The target was a BrnT family toxin from Moraxella, possibly a single domain of it: MNQTHIINDITFEWDSNKALLISKTHGVTFQECATILFNPTTITKQDYRDYGERRFISTGCSDKARILTVVWTERYDKIRLITGFLASKDQIKEFYYG

The starting binder was this nanobody, numbered sequentially along its chain: QVQLQESGGGTVQPGGSLKLSCSAAPELISSVGGMGWFRQAPGQEREFVAGIGWAGSLTYYADSVKGRFTISRDNAMNAVYLQMNSVKAEDTAVYYCAAGNGLIILRPESRNQYWGQGTQVTVSS

The predicted pose of the binder on its target:
């Protein structure tokens, strides 16, 4: 079941069951996850593993001043958010130093 | 290293059309996500114009250009384009091509964002 969310005319989408799962297990919403993609300090890497689609892993500061890691892909005219969580210690180090 | 080179600028009459091109270094296709266009008029901050995702289907525009400008990209040609239609005097600016590791490049100070040298577009009678 897909939900959609629009920020600055960009449509984000995600699975509603996954949204519930990450809220329960990680304490984050996909709405917050989307905000890191507009932060100019966000670091993005392509995940080169073969999922049948290009996936990207972004680490950045959210609109709630938390450092998140978000896995996402481009699907047609939308950004699909796949998962999100609070950045690990190593991901925070990469965000600041690297 | 990433290099971006804009071309296609010039003088155009109000209501006219112009197509800008941006050529990217070969490694850009394999390593970056989003590309876009920004512009800067004299005495103004550099502002977002249009952006496009890696696959070429995700497009987004500043409100001031919606319905008049179209962004597209051709990854085989290492290029991104901005078709400017129904141009207005307010479109006069230096237009900059930008590329970044992230998909969304809405602010000119984005980290790890690469820029071209700019190409002048002048809309005059």
């Amino acid at each position: 079941m897909n939900q959609t969310h629009i920020i600055n005319d960009i449509t984000f989408e995600w699975d509603s069951n996954k949204a519930l799962l990450i809220s329960k297990t990680h304490g984050v919403t996909f709405q917050e996850c989307a905000t890191i993609l507009f932060n100019p300090t966000t670091i993005t890497k392509q995940d080169y593993r073969d999922y049948g689609e290009r996936r990207f892993i972004s680490t950045g500061c959210s609109d709630k001043a938390r450092i998140l890691t978000v896995v996402w892909t481009e699907r047609y005219d939308k950004i699909r958010l796949i998962t999100g969580f609070l950045a690990s210690k190593d991901q925070i180090k990469e965000f600041y130093y690297g | 290293q990433v290099q971006l080179q804009e071309s296609g600028g010039g003088t155009v009459q109000p209501g006219g059309s112009l197509k800008l091109s941006c050529s990217a270094a070969p490694e850009l296709i394999s390593s970056v996500g989003g590309m876009g266009w920004f512009r800067q008029a004299p005495g103004q901050e550099r502002e977002f114009v249009a952006g496009i995702g890696w696959a070429g289907s995700l497009t987004y525009y500043a409100d001031s250009v919606k319905g008049r400008f179209t962004i597209s990209r051709d990854n085989a040609m290492n290029a991104v384009y901005l078709q400017m239609n129904s141009v207005k005097a307010e479109d006069t600016a230096v237009y900059y091509c930008a590329a970044g590791n992230g998909l969304i490049i809405l602010r000119p100070e984005s980290r790890n964002q690469y820029w071209g040298q700019g190409t002048q577009v002048t809309v005059s009678s």

Every structure and binding effect described here was predicted, and none was measured.

We began in the binder's CDR2 with S57R, and the variant's predicted affinity was essentially maintained. Serine had rested against the target's Y76, and arginine did the same. The longer, charged side chain found no new partner, so the starting design remained our baseline.

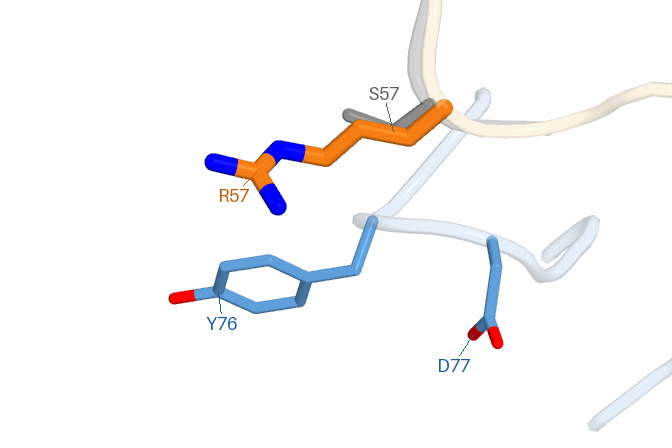
The S57R change near the target's Y76 and D77, with the old side chain gray, the new one orange and target residues blue, as in every close-up. The close-ups each come from a single predicted structure, whose polar contacts are dashed; only those that persist from model to model count as bonds in the text.

When L106R was applied in CDR3, modelled binding weakened. Leucine had lain against the target's F38. Arginine kept that contact and also reached N8, but the binder shifted its pose, picking up contacts with the target's I10 and T44. These apparently failed to compensate, and we left the change aside.

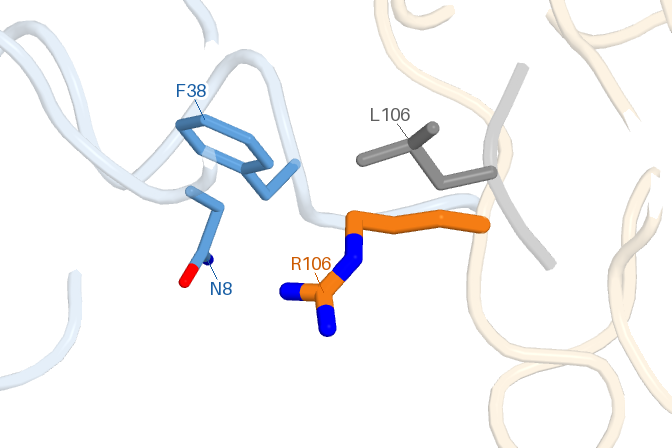
The L106R change beside the target's N8 and F38.

With the binder carrying R107D, one position along, its expected affinity held steady. Arginine had only grazed the target's P40, whereas aspartate sat against it. Meanwhile, the binder's L103 lost the target's W72, and its L106 lost F38. Gains and losses may have cancelled, and the baseline stood.

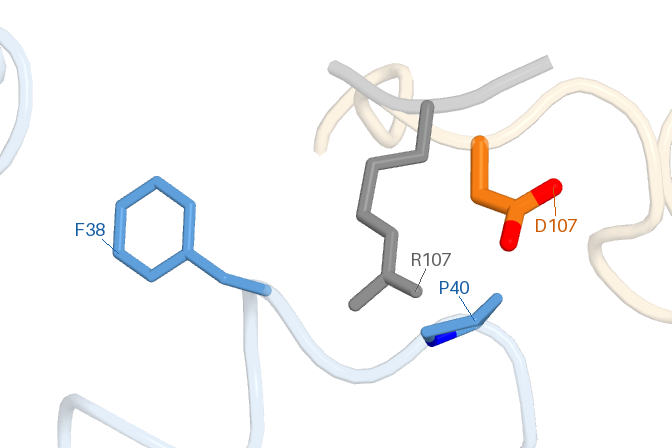
The R107D change with the target's F38 and P40.

The next variant combined S57R, L103P and L106R, and was predicted to bind better than the baseline. R57 still lay against the target's Y76. Proline at 103, in CDR3, kept leucine's contacts with W72 and I79 and added L37, a good match between a compact ring and a nonpolar surface. R106 left F38 and hydrogen-bonded to the backbone of N8. The binder's S30 and N101 also gained hydrogen bonds, to the target's R54 and T44.

It is tempting to credit the proline, since neither arginine had helped alone. But L103P was never tried by itself, and the changes may have depended on one another. All three went into the new baseline.

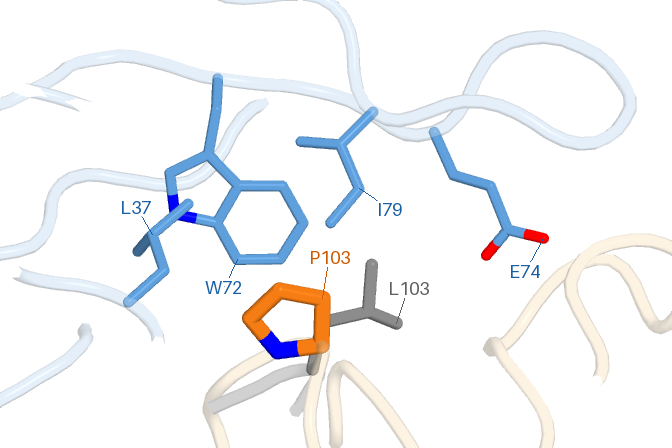
The L103P change among the target's L37, W72, E74 and I79.

Then came E109V, in CDR3, and of the two designs, the better predicted binder was the baseline. Valine touched the target's P40 just as glutamate had. The losses lay elsewhere: the binder's V32 and N101 gave up hydrogen bonds to R54 and T44, and its S110 came away from P40. Perhaps glutamate helped position the loop, so we kept it.

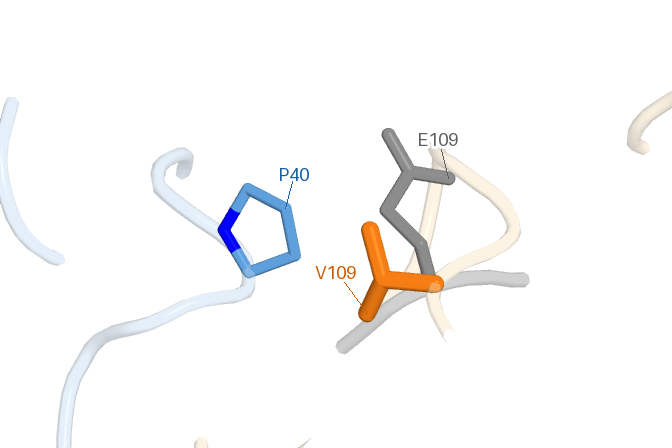
The E109V change next to the target's P40.

Under Y60H, in CDR2, the computed interaction was strongly disfavoured. Both rings contacted the target's I10, but histidine is smaller and more polar, and probably covered that hydrophobic side chain less well. The binder also lost contacts from A55 to E74, P103 to L37 and S110 to P40. Tyrosine stayed.

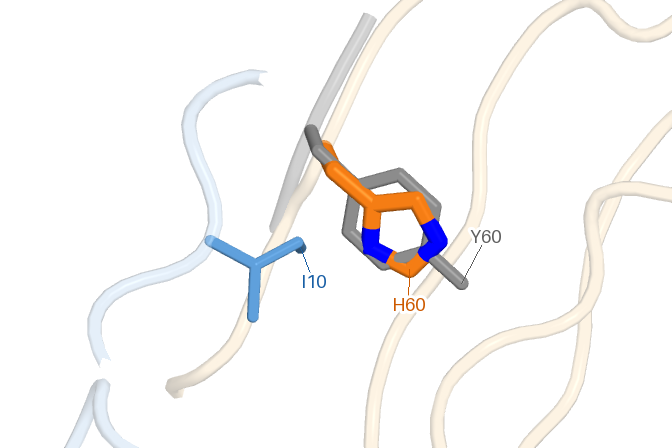
The Y60H change beside the target's I10.

Back in CDR3, the N101I variant's predicted affinity decreased. Asparagine had touched the target's T44 and hydrogen-bonded to its backbone. Isoleucine's side chain cannot make that bond, and it met F56 instead. New contacts formed around the target's D9, but the binder's W54 lost F56 and E74, and its S30 lost the bond to R54. Asparagine, seemingly a polar anchor, was retained.

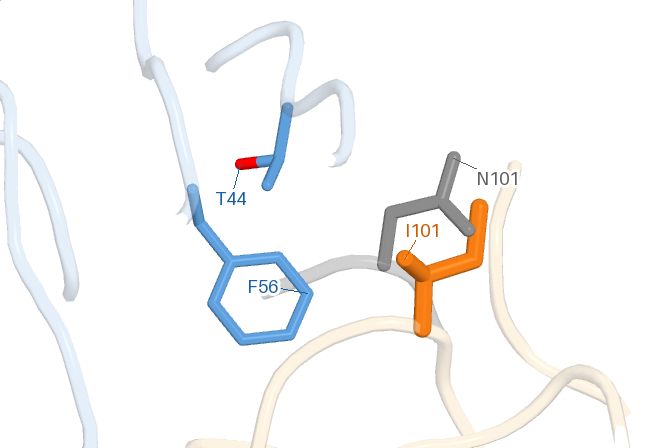
The N101I change with the target's T44 and F56.

When P103R was applied, modelled binding weakened sharply. Proline had nestled among the target's L37, W72 and I79. With arginine, the complex could not be placed reliably, so we had no new contacts to read. A long, charged side chain plausibly suited that nonpolar patch badly, and proline remained.

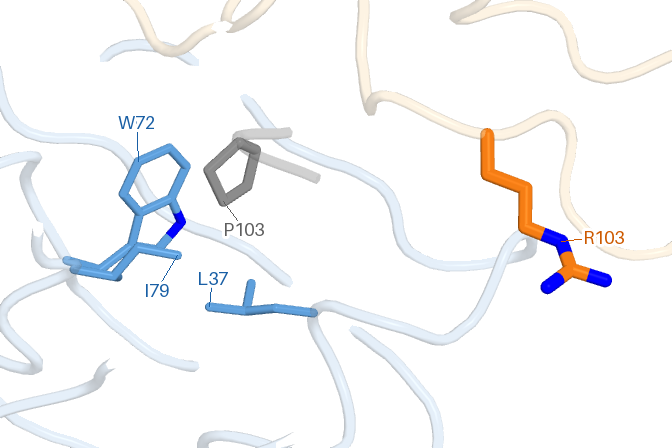
The P103R variant laid onto the earlier design's pose, with the target's L37, W72 and I79.

With the binder carrying N112D, further along CDR3, its expected affinity rose. Neither asparagine nor aspartate made a consistent contact with the target, so the contacts did not explain this result. The added negative charge might have acted on the loop's shape or at a distance. D112 joined the baseline.

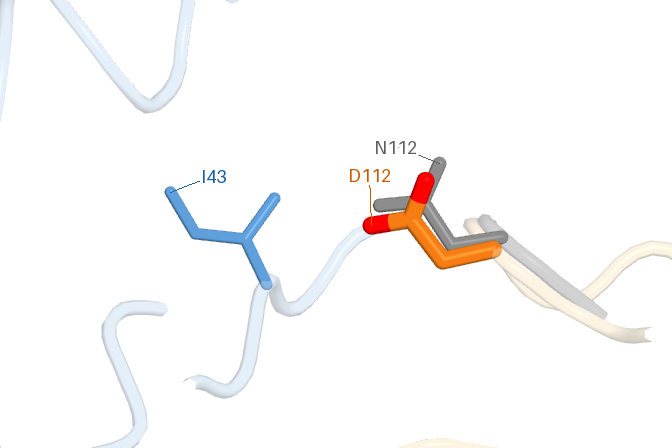
The N112D change, shown with the target's I43.

The A55S variant, in CDR2, was predicted to be a far better binder than the baseline. Alanine had touched the target's E74 and made a backbone hydrogen bond to it. Serine kept that bond and added others, to E74 and to the backbone of Y76.

Around it, the binder's W54 gained the target's W72 and T73, and its L58 gained K78 while losing a backbone bond to E74. A small hydroxyl had apparently found polar partners within easy reach, and we carried it forward.

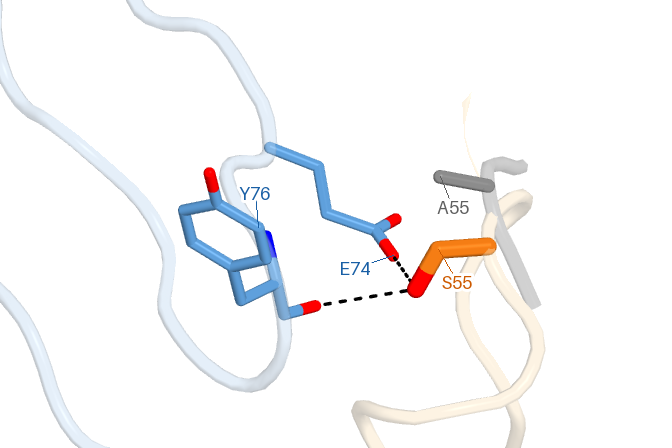
The A55S change beside the target's E74 and Y76.

Next, I29T, L58F and E109R came together, and between this variant and the baseline, the predictions favoured the baseline by a wide margin. Position 29, in CDR1, only brushed the target's R54 either way. Phenylalanine at 58, in CDR2, kept E74, D77 and I79 but exchanged K78 for I10. Arginine at 109 left P40 to touch T41 and bond to the backbone of T42.

The binder's S55 also lost its bond to Y76, while R57 lost D77 and S110 lost P40. We could not blame any single change, and none was kept.

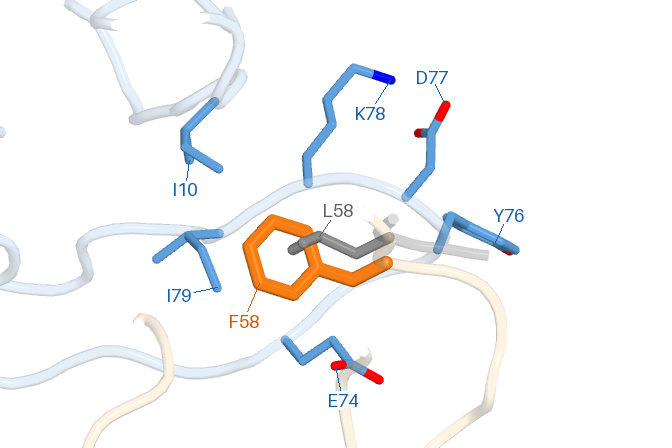
The L58F change among the target's I10, E74, Y76, D77, K78 and I79.

Under I29L, R57T and N101R together, the modelled interaction was disfavoured. L29 made a backbone hydrogen bond to the target's R54, which isoleucine had merely skimmed, but the binder's S30 lost its own. T57 stayed against D77 and bonded to the backbone of Y76 instead of resting on that residue. R101 still touched T44 but lacked asparagine's hydrogen bond. That echoed N101I, though the changes could not be separated here. The baseline was unchanged.

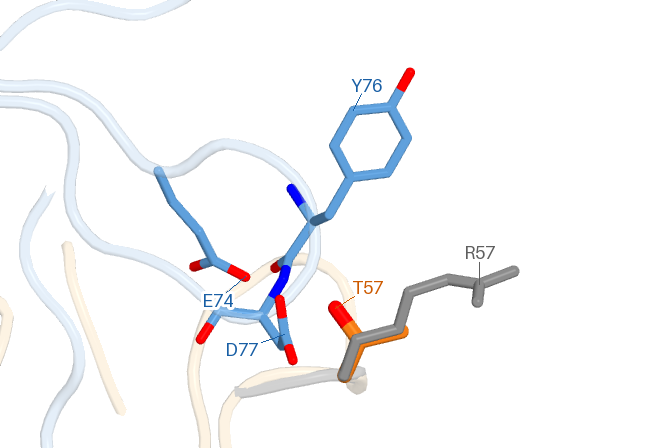
The R57T change near the target's E74, Y76 and D77.

With P103W, I104M and R111N, all in CDR3, the variant's predicted affinity decreased greatly. Tryptophan kept proline's partners and spread onto the target's I10 and F38. Yet isoleucine at 104 had already covered I10, L37, F38 and I79, and methionine held only F38.

R111 had hydrogen-bonded to the backbones of P40, T41 and F95 and lain along T41 and I43, whereas the shorter asparagine made no lasting contact. Tryptophan may have crowded its neighbour, or losing arginine may have been enough. We kept none of them.

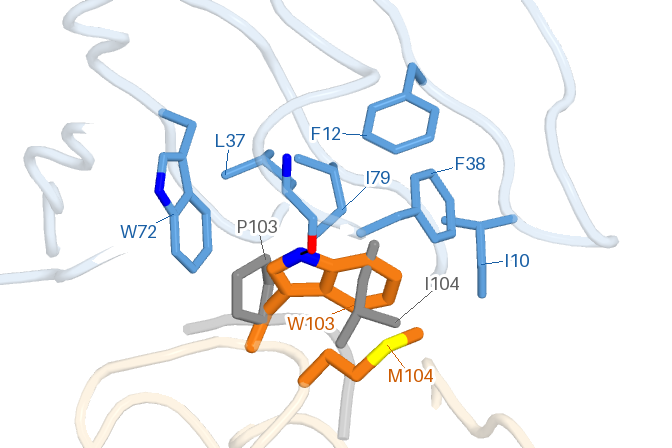
The P103W and I104M changes with the target's I10, F12, L37, F38, W72 and I79.

When E109L was applied, computed binding weakened greatly. Leucine, like glutamate, touched the target's P40, and the binder's R106 gained contact with N8 and F38. But in CDR2, S55 lost its bond to Y76, R57 lost D77 and L58 lost K78. As with valine, the local contact survived while others failed. This suggested an indirect role for glutamate, perhaps through its charge, and it stayed.

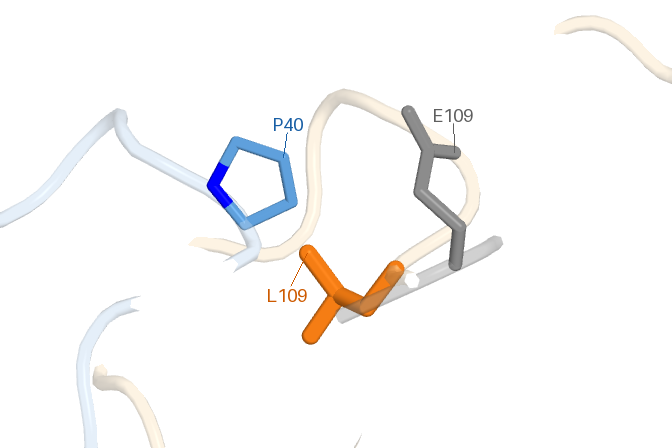
The E109L change next to the target's P40.

With the binder carrying V32I, S55D and G102R, its expected affinity fell steeply. In CDR1, isoleucine lost valine's backbone bond to the target's R54. D55 formed a salt bridge with R54 and kept the backbone bond to E74, but it gave up serine's other bonds and brought a negative charge close to that glutamate.

In CDR3, glycine at 102 had hardly met T44 and W72, while arginine reached P40 and bonded to its backbone. The pose shifted and the binder's W54 lost R54 and T73. Charge repulsion and added bulk were both plausible causes, and all three changes were dropped.

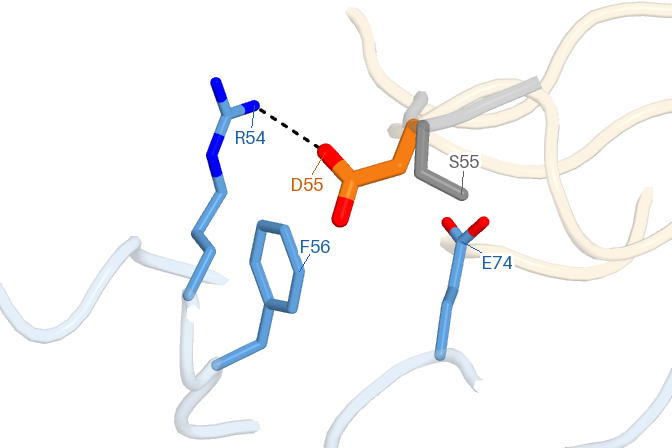
The S55D change with the target's R54, F56 and E74, the old binder laid onto the new pose.

The G102F variant was predicted to be a far worse binder than the baseline. Phenylalanine pressed against the target's T44 and W72, which glycine had scarcely reached, and the binder's I104 gained F12. However, its P103 lost I79 and its L58 lost K78. The loop may have needed glycine's small size or backbone freedom, so glycine remained.

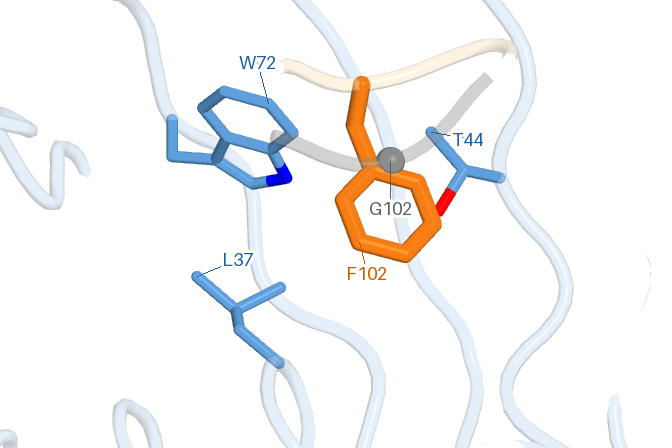
The G102F change among the target's L37, T44 and W72.

That left the best design, predicted to bind far better than the start, with A55S, S57R, L103P, L106R and N112D: QVQLQESGGGTVQPGGSLKLSCSAAPELISSVGGMGWFRQAPGQEREFVAGIGWSGRLTYYADSVKGRFTISRDNAMNAVYLQMNSVKAEDTAVYYCAAGNGPIIRRPESRDQYWGQGTQVTVSS

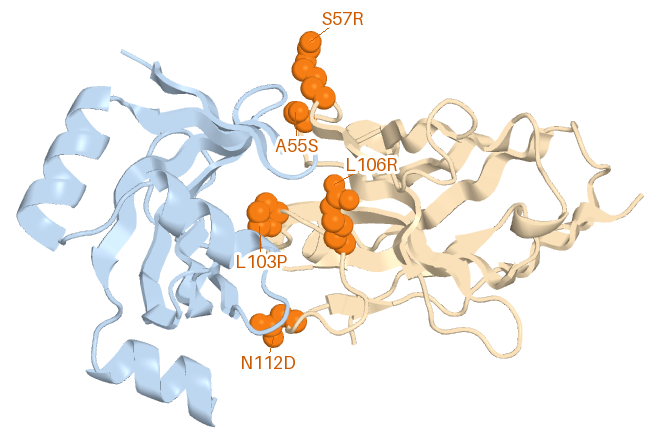
The whole final complex, with the target pale blue, the binder pale orange and the side chains that differ from the start as orange spheres.

So what did this target want? The predictions favoured closely fitting, largely nonpolar side chains over its I10, L37, F38, W72 and I79, supplied by the binder's L58, Y60, P103 and I104. The binder's W54, never varied, spanned the target's R54, F56 and W72 through E74.

Around that core, they favoured well-placed hydrogen bonds: a small hydroxyl at binder position 55 for the target's E74 and Y76, asparagine at 101 for T44, and probably arginine at 111 for the backbone around P40. Glutamate at 109 and aspartate at 112 were preferred for reasons the contacts left open. Position 57 accepted serine or arginine, while arginine at 106 was favoured only in combination.

The predictions argued against bulk at binder position 102, arginine at 103, histidine at 60, hydrophobic replacements at 101 and 109, and, less certainly, an acid at 55 beside the target's E74. A new contact was often not enough when established ones were lost along with it.